Designing a nanobody against a DUF4404 family protein

The binder covers a mostly helical surface, with both polar and hydrophobic side chains, on a DUF4404 family protein from a Bacteroidota bacterium. All structures and effects on binding described here are computed, not measured.

Target sequence: MLDKLTQLEDEVRSCNLPEFQKQELMIHIDNLRTELISSEEHSNPVKNAFNKLRLAVLEFEKDHPTLTKNVNEISTMLSNMGI

Starting nanobody: QVQLQESGGGLVQAGGSLRLSCAASGSILSNDIMGWYRQAPGKEREFVAGITDDGLARYADSVKGRFTISRDNAKNTVYLQMNSLKPEDTAVYYCAVPIRRRGRLYSVYDDYNNYWGQGTQVTVSS

Numbering runs sequentially along each chain, with no antibody scheme. Edited positions always belong to the binder, and each candidate is compared with the parent sequence, the best design up to that point.

1. Q: In CDR3, L105 grazes target D63 and Y109 has no steady partner. Say we engineer L to T at position 105 and Y to S at position 109. Gain, loss, or no real change? A: A predicted gain, and this becomes the parent sequence. The backbone of T105 hydrogen-bonds to target D63, while S109 stays free. Binder Y106 now meets target Q21, although binder D110 sits near the like-charged target E19. A better-seated loop may explain the gain.

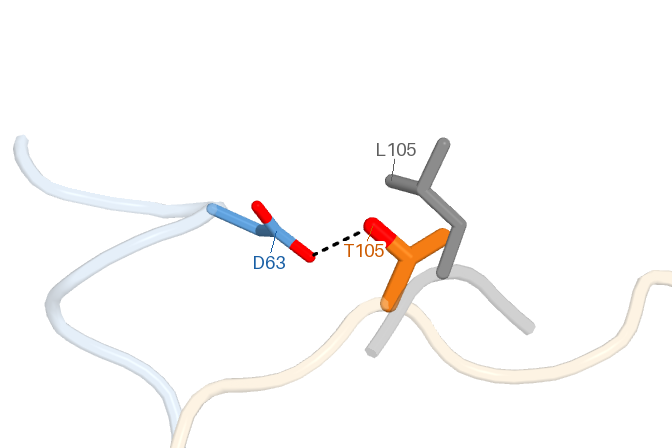
L to T at position 105 beside target D63, with the old side chain gray, the new one orange and target residues blue. In every panel, a dashed line is a polar contact in that particular model; only those that persist from model to model count as bonds in the text.

2. Q: L56 in CDR2 rests on target I27 and N31, while R100 in CDR3 forms a salt bridge with target E24 and touches E59. Do L to I at position 56 and R to T at position 100 improve or spoil binding? A: They spoil predicted binding badly, leaving no reliable pose. Threonine cannot replace the salt bridge, and isoleucine branches closer to the backbone than leucine; either could be responsible.

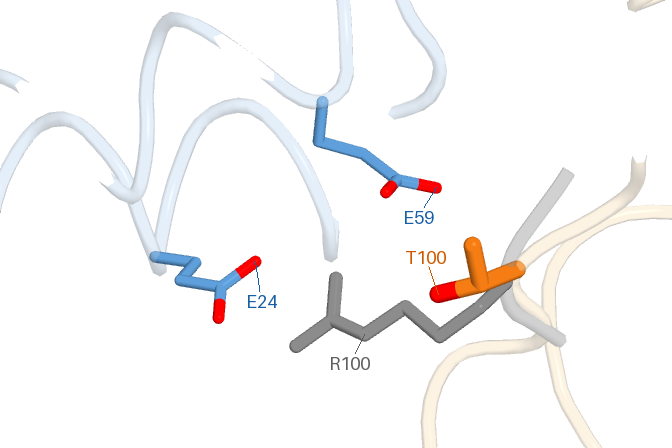
R to T at position 100, laid onto the earlier pose, with target E24 and E59.

3. Q: In CDR3, Y106 lies against target L17, P18, Q21 and F60 and hydrogen-bonds to E59; N113 touches target P18. Does a candidate with Y to T at position 106 and N to K at position 113 gain or lose affinity? A: It loses much predicted affinity. T106 only brushes target D63, and K113 has no lasting contact. Binder Y112 moves onto target P18 and F60, apparently without making up for the lost packing.

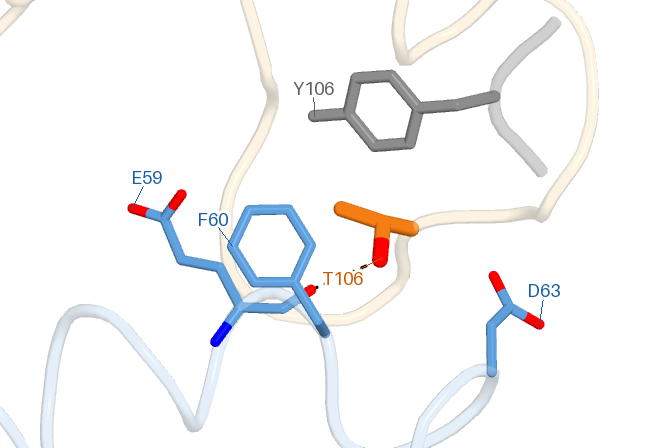
Y to T at position 106, the old binder laid onto the new pose, with target E59, F60 and D63.

4. Q: D54 in CDR2 pairs with target K52, Y106 has those same contacts, and D110 lies near target E19. Would D to F at position 54, Y to W at position 106 and D to S at position 110 alter binding? A: Yes, it is predicted to be far weaker. F54 leans on target H28 and K52 without a salt bridge. W106 reaches target Q21, E59, F60 and D63 but leaves L17 and P18, which S110 scarcely reaches. These losses may outweigh any relief from charge repulsion.

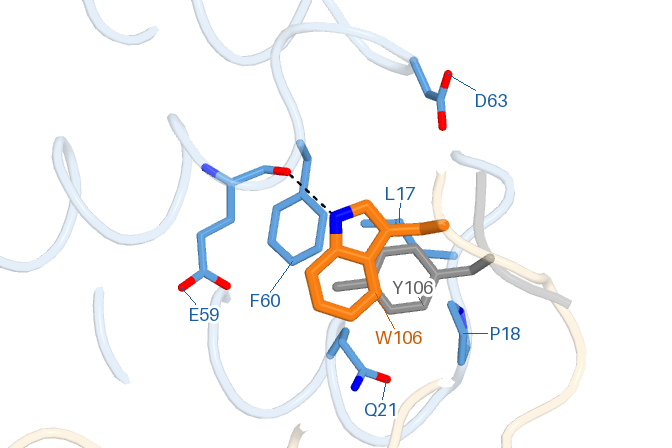
Y to W at position 106, with target L17, P18, Q21, E59, F60 and D63.

5. Q: G35 in CDR1 grazes target F20, and N114 in CDR3 packs against it. Suppose we make G to L at position 35 and N to L at position 114. Gain, loss, or neither? A: A large predicted loss. The binder adopts a different pose, with L35 on target L58 and L114 out of contact. Leucine at 35 may crowd the space that target F20 occupied.

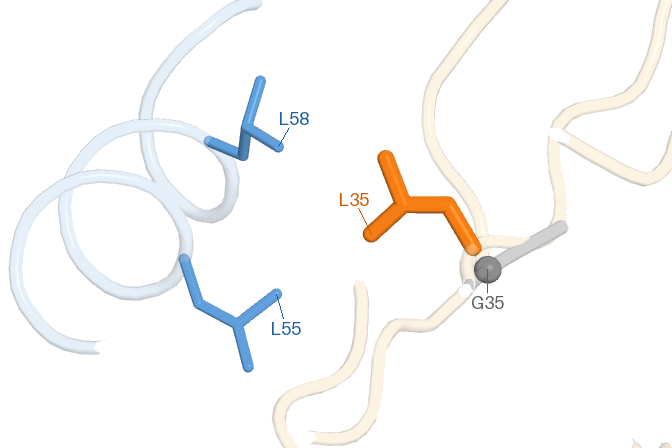
G to L at position 35, the old binder laid onto the new pose, with target L55 and L58.

6. Q: In CDR3, A96 touches target F20, D110 is near target E19, and Y112 has no steady partner. Do A to I at position 96, D to N at position 110 and Y to E at position 112 help or hurt? A: They improve predicted binding and enter the parent sequence. I96 still meets target F20, and E112 stays free. N110 packs against target P18 and E19 and hydrogen-bonds to the backbone of E19 and F20. Binder Y37 gains a hydrogen bond to target E19, and binder V108 reaches target N16. Removing repulsion and offering more hydrophobic surface are both plausible causes.

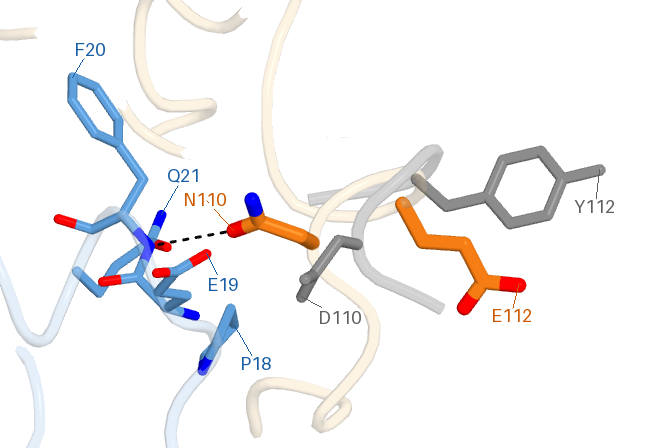
D to N at position 110 and Y to E at position 112, with target P18, E19, F20 and Q21.

7. Q: I96 and N110 hold the target's P18 to F20 stretch, while neighbouring D111 is free. Does affinity rise or fall with I to A at position 96, N to D at position 110 and D to T at position 111? A: Predicted affinity falls. A96 still touches target F20 and T111 is free, but D110 gives up target P18 and the bond to the F20 backbone. Binder Y37 releases target E19. This supports the value of I96, N110 or both.

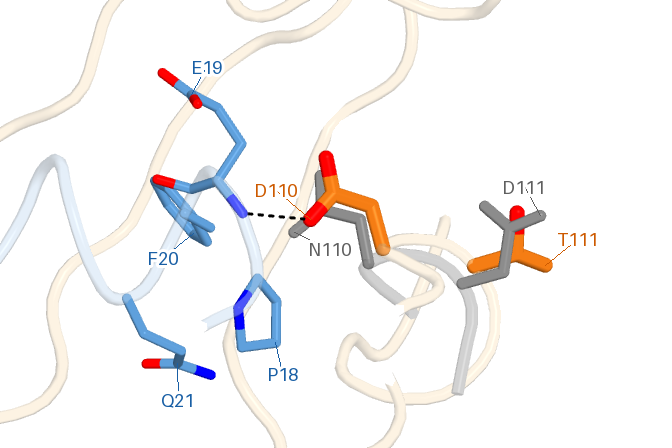
N to D at position 110 and D to T at position 111, with target P18, E19, F20 and Q21.

8. Q: Y106 now touches target F60 and bonds through its backbone to D63; binder N31 in CDR1 and D111 have no steady partners. Would N to D at position 31, Y to R at position 106 and D to E at position 111 change binding? A: No, essentially not in the prediction, so the parent sequence stays. None of the new residues holds the target, and binder T105 moves from target D63 to P18. This part of CDR3 seems adaptable.

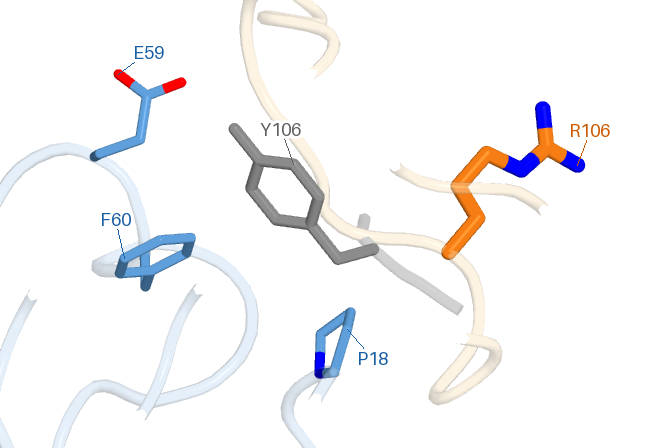
Y to R at position 106, with target P18, E59 and F60.

9. Q: M34 in CDR1 skims target F20, and Y106 meets target F60 and D63. Say we make M to L at position 34 and Y to R at position 106. Gain, loss, or no real change? A: No real predicted change, and neither edit is kept. L34 also skims target F20, while R106 is free. Binder T105 leaves target D63, but binder R102 and G103 make backbone hydrogen bonds to target K62, which may compensate.

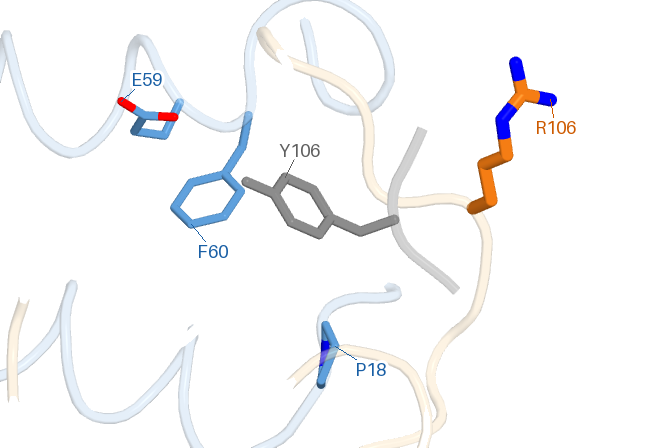
Y to R at position 106, shown with target P18, E59 and F60.

10. Q: M34 and Y106 sit as before, and V108 in CDR3 rests on target N16. Do M to A at position 34, Y to G at position 106 and V to T at position 108 improve or spoil binding? A: They seem to do neither in the prediction and are dropped. A34 stays at the edge of target F20, similarly shaped T108 keeps target N16, and G106 makes no stable contact. The ring at 106 appears dispensable in this parent sequence; the earlier losses involved other edits and a different parent.

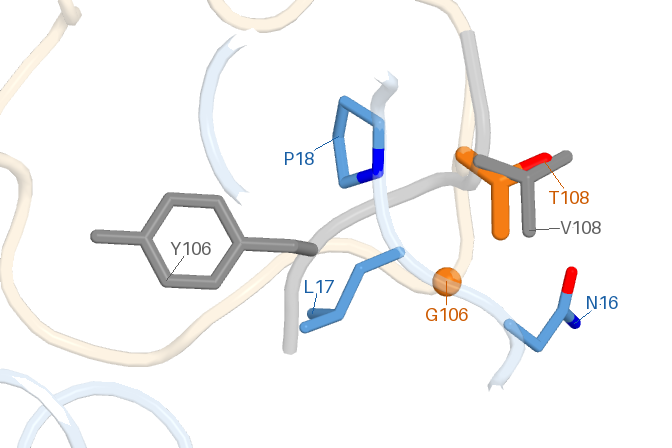
Y to G at position 106 and V to T at position 108, the old binder laid onto the new pose, with target N16, L17 and P18.

11. Q: R58 in CDR2 bonds to target Q23, pairs with D30 and lies on M26 and I27, near the like-charged R13. G103 skims target E59 and K62; N114 holds target F20 and Q21. Is affinity gained or lost with R to K at position 58, G to H at position 103 and N to G at position 114? A: The predicted loss is large. K58 keeps packing but loses the hydrogen bond and salt bridge, while H103 and G114 are out of contact. Positive charge alone may not replace arginine's reach and bonding geometry, though losing N114 could matter as much.

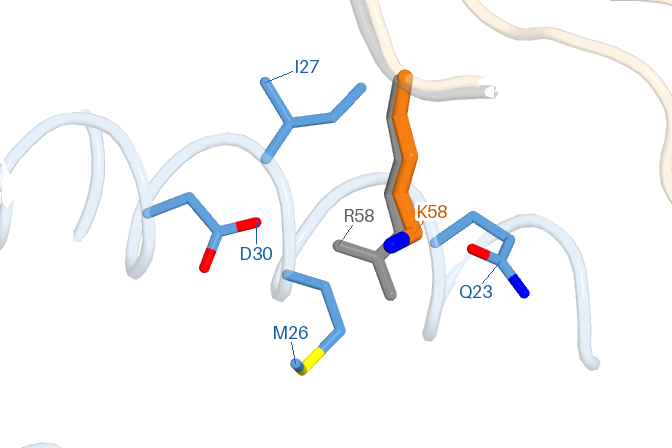
R to K at position 58, with target Q23, M26, I27 and D30.

12. Q: M34 and G35 both lie at the fringe of target F20. Would M to V at position 34 and G to Y at position 35 make the binder bind differently? A: Yes, far more weakly in the prediction. V34 has no steady contact. Y35 engages target F20 and Q23, but the pose shifts and binder I33, Y37 and F47 each lose an interaction with target F20. The new ring probably takes up room that F20 needs.

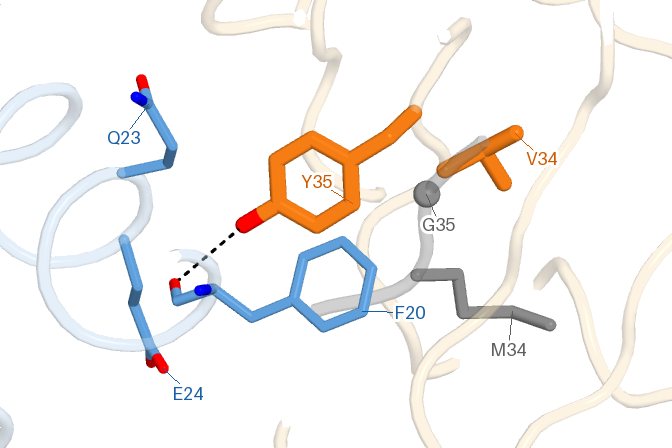
G to Y at position 35 and M to V at position 34, with target F20, Q23 and E24.

13. Q: I96 packs against target F20; N113 touches target P18 and bonds through its backbone to Q21. Suppose we make I to P at position 96 and N to Q at position 113. Gain, loss, or neither? A: A large predicted loss. P96 hardly reaches target F20, Q113 retains only target P18, and binder N114 releases target F20 and Q21. Proline may distort the base of CDR3, though its effect is not isolated.

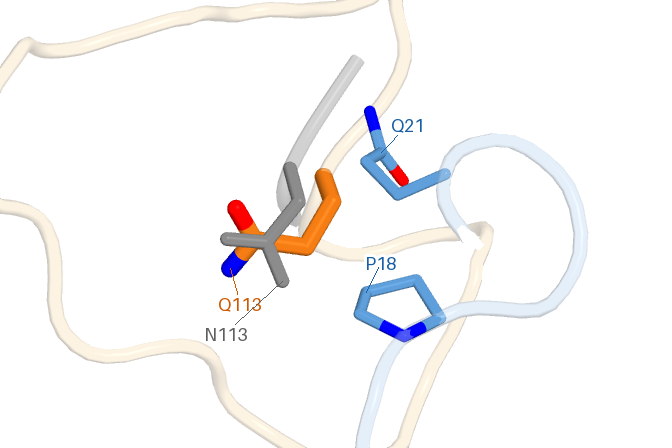
N to Q at position 113, with target P18 and Q21.

14. Q: R58 spans target Q23, M26, I27 and D30, and G103 skims target E59 and K62. Do R to F at position 58 and G to P at position 103 help or hurt? A: They hurt predicted binding greatly. F58 lies on target F20, Q23 and I27 without polar bonds, P103 is free, and binder T52 leaves target I27. Hydrophobic packing seems a poor substitute for arginine's bonds, and proline may also constrain the loop.

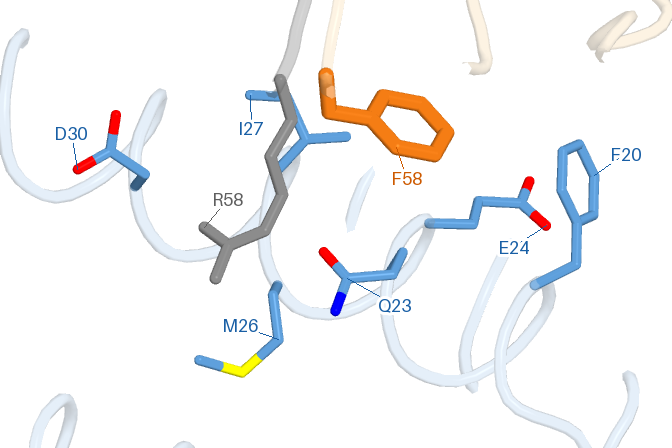
R to F at position 58, with target F20, Q23, E24, M26, I27 and D30.

15. Q: I33 in CDR1 rests on target F20 and E24, while S109 brushes target P18. Does a candidate with I to K at position 33 and S to N at position 109 gain or lose affinity? A: It loses predicted affinity. K33 keeps the packing and forms a salt bridge with target E24, but binder R100 loses its own, suggesting competition for one partner. N109 is free, and binder V108 leaves target N16.

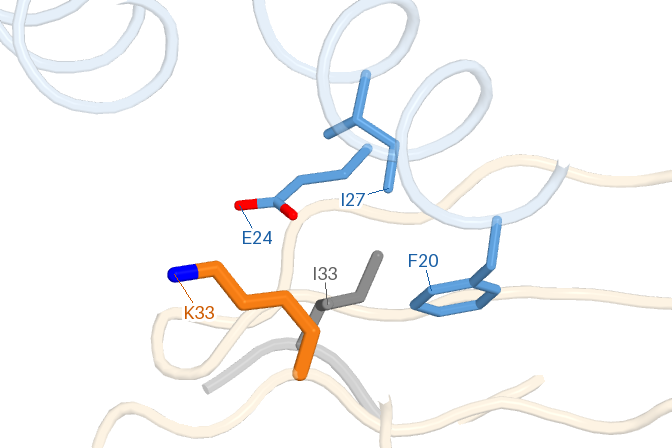
I to K at position 33, with target F20, E24 and I27.

16. Q: G35 borders target F20, and L56 lies on target I27 and N31. Would G to R at position 35 and L to I at position 56 alter binding? A: Yes, it is predicted to be far weaker, with no dependable pose. Crowding at 35 would fit the other replacements there, but isoleucine at 56 also appears in the earlier candidate that lacked a reliable pose, so both are suspect.

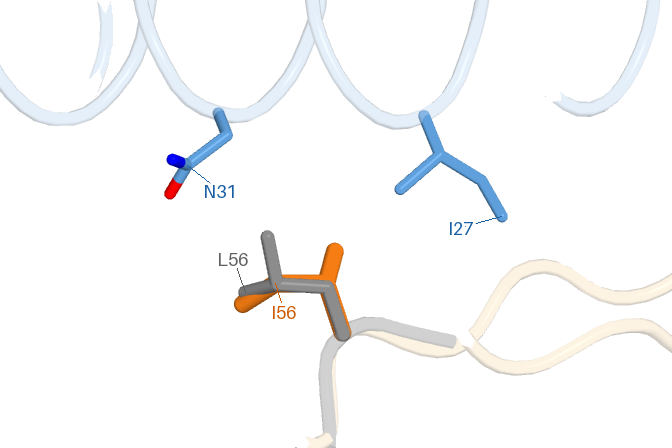
L to I at position 56, laid onto the earlier pose, with target I27 and N31.

17. Q: R58 bonds to target Q23 and D30, R102 in CDR3 grazes target E59, and N110 holds target P18 to F20. Say we make R to A at position 58, R to Y at position 102 and N to D at position 110. Gain, loss, or no real change? A: A predicted loss. A58 keeps only target I27, and Y102 still grazes target E59. D110 preserves the asparagine's contacts, but binder Y37 again releases target E19. Lost arginine bonds and renewed repulsion may both contribute. The contacts do not explain why this loss is milder than with lysine or phenylalanine at 58.

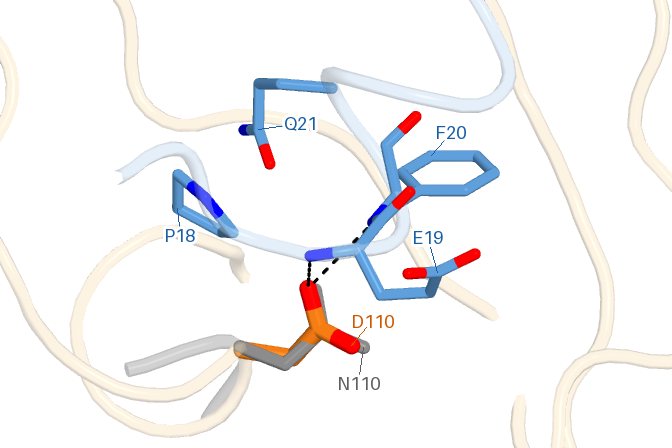
N to D at position 110, with target P18, E19, F20 and Q21.

The best design is candidate 6, carrying T105, S109, I96, N110 and E112. Its predicted binding is far better than that of the start, with moderate confidence in the interface.

Final sequence: QVQLQESGGGLVQAGGSLRLSCAASGSILSNDIMGWYRQAPGKEREFVAGITDDGLARYADSVKGRFTISRDNAKNTVYLQMNSLKPEDTAVYYCIVPIRRRGRTYSVSNDENNYWGQGTQVTVSS

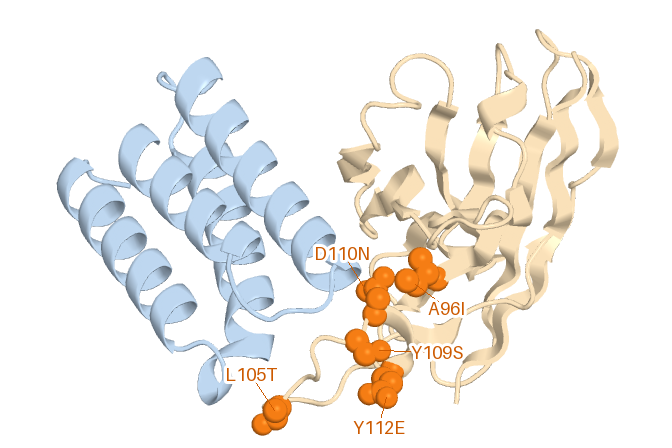
The final complex, with the target pale blue, the binder pale orange and the side chains that differ from the start as orange spheres.

Since every edit came with others, preferences at single positions remain inferences. The predictions favor enclosing target F20 with binder I33, Y37, F47, I96, P98 and N114, with glycine at 35 leaving room. Beside target E19, they favor a neutral amide at 110 and a hydrogen bond from binder Y37. Along the helix, they favor arginine at 58 for target Q23 and D30, leucine at 56 for target I27, arginine at 100 for target E24 and aspartate at 54 for target K52. Binder N113 and N114 secure target Q21, while positions 34, 106 and 108 tolerate some change in the final design.

The predictions argue against bulk at 35, proline at 96, negative charge at 110, a lysine at 33 competing for target E24, and giving up arginine's polar bonds at 58.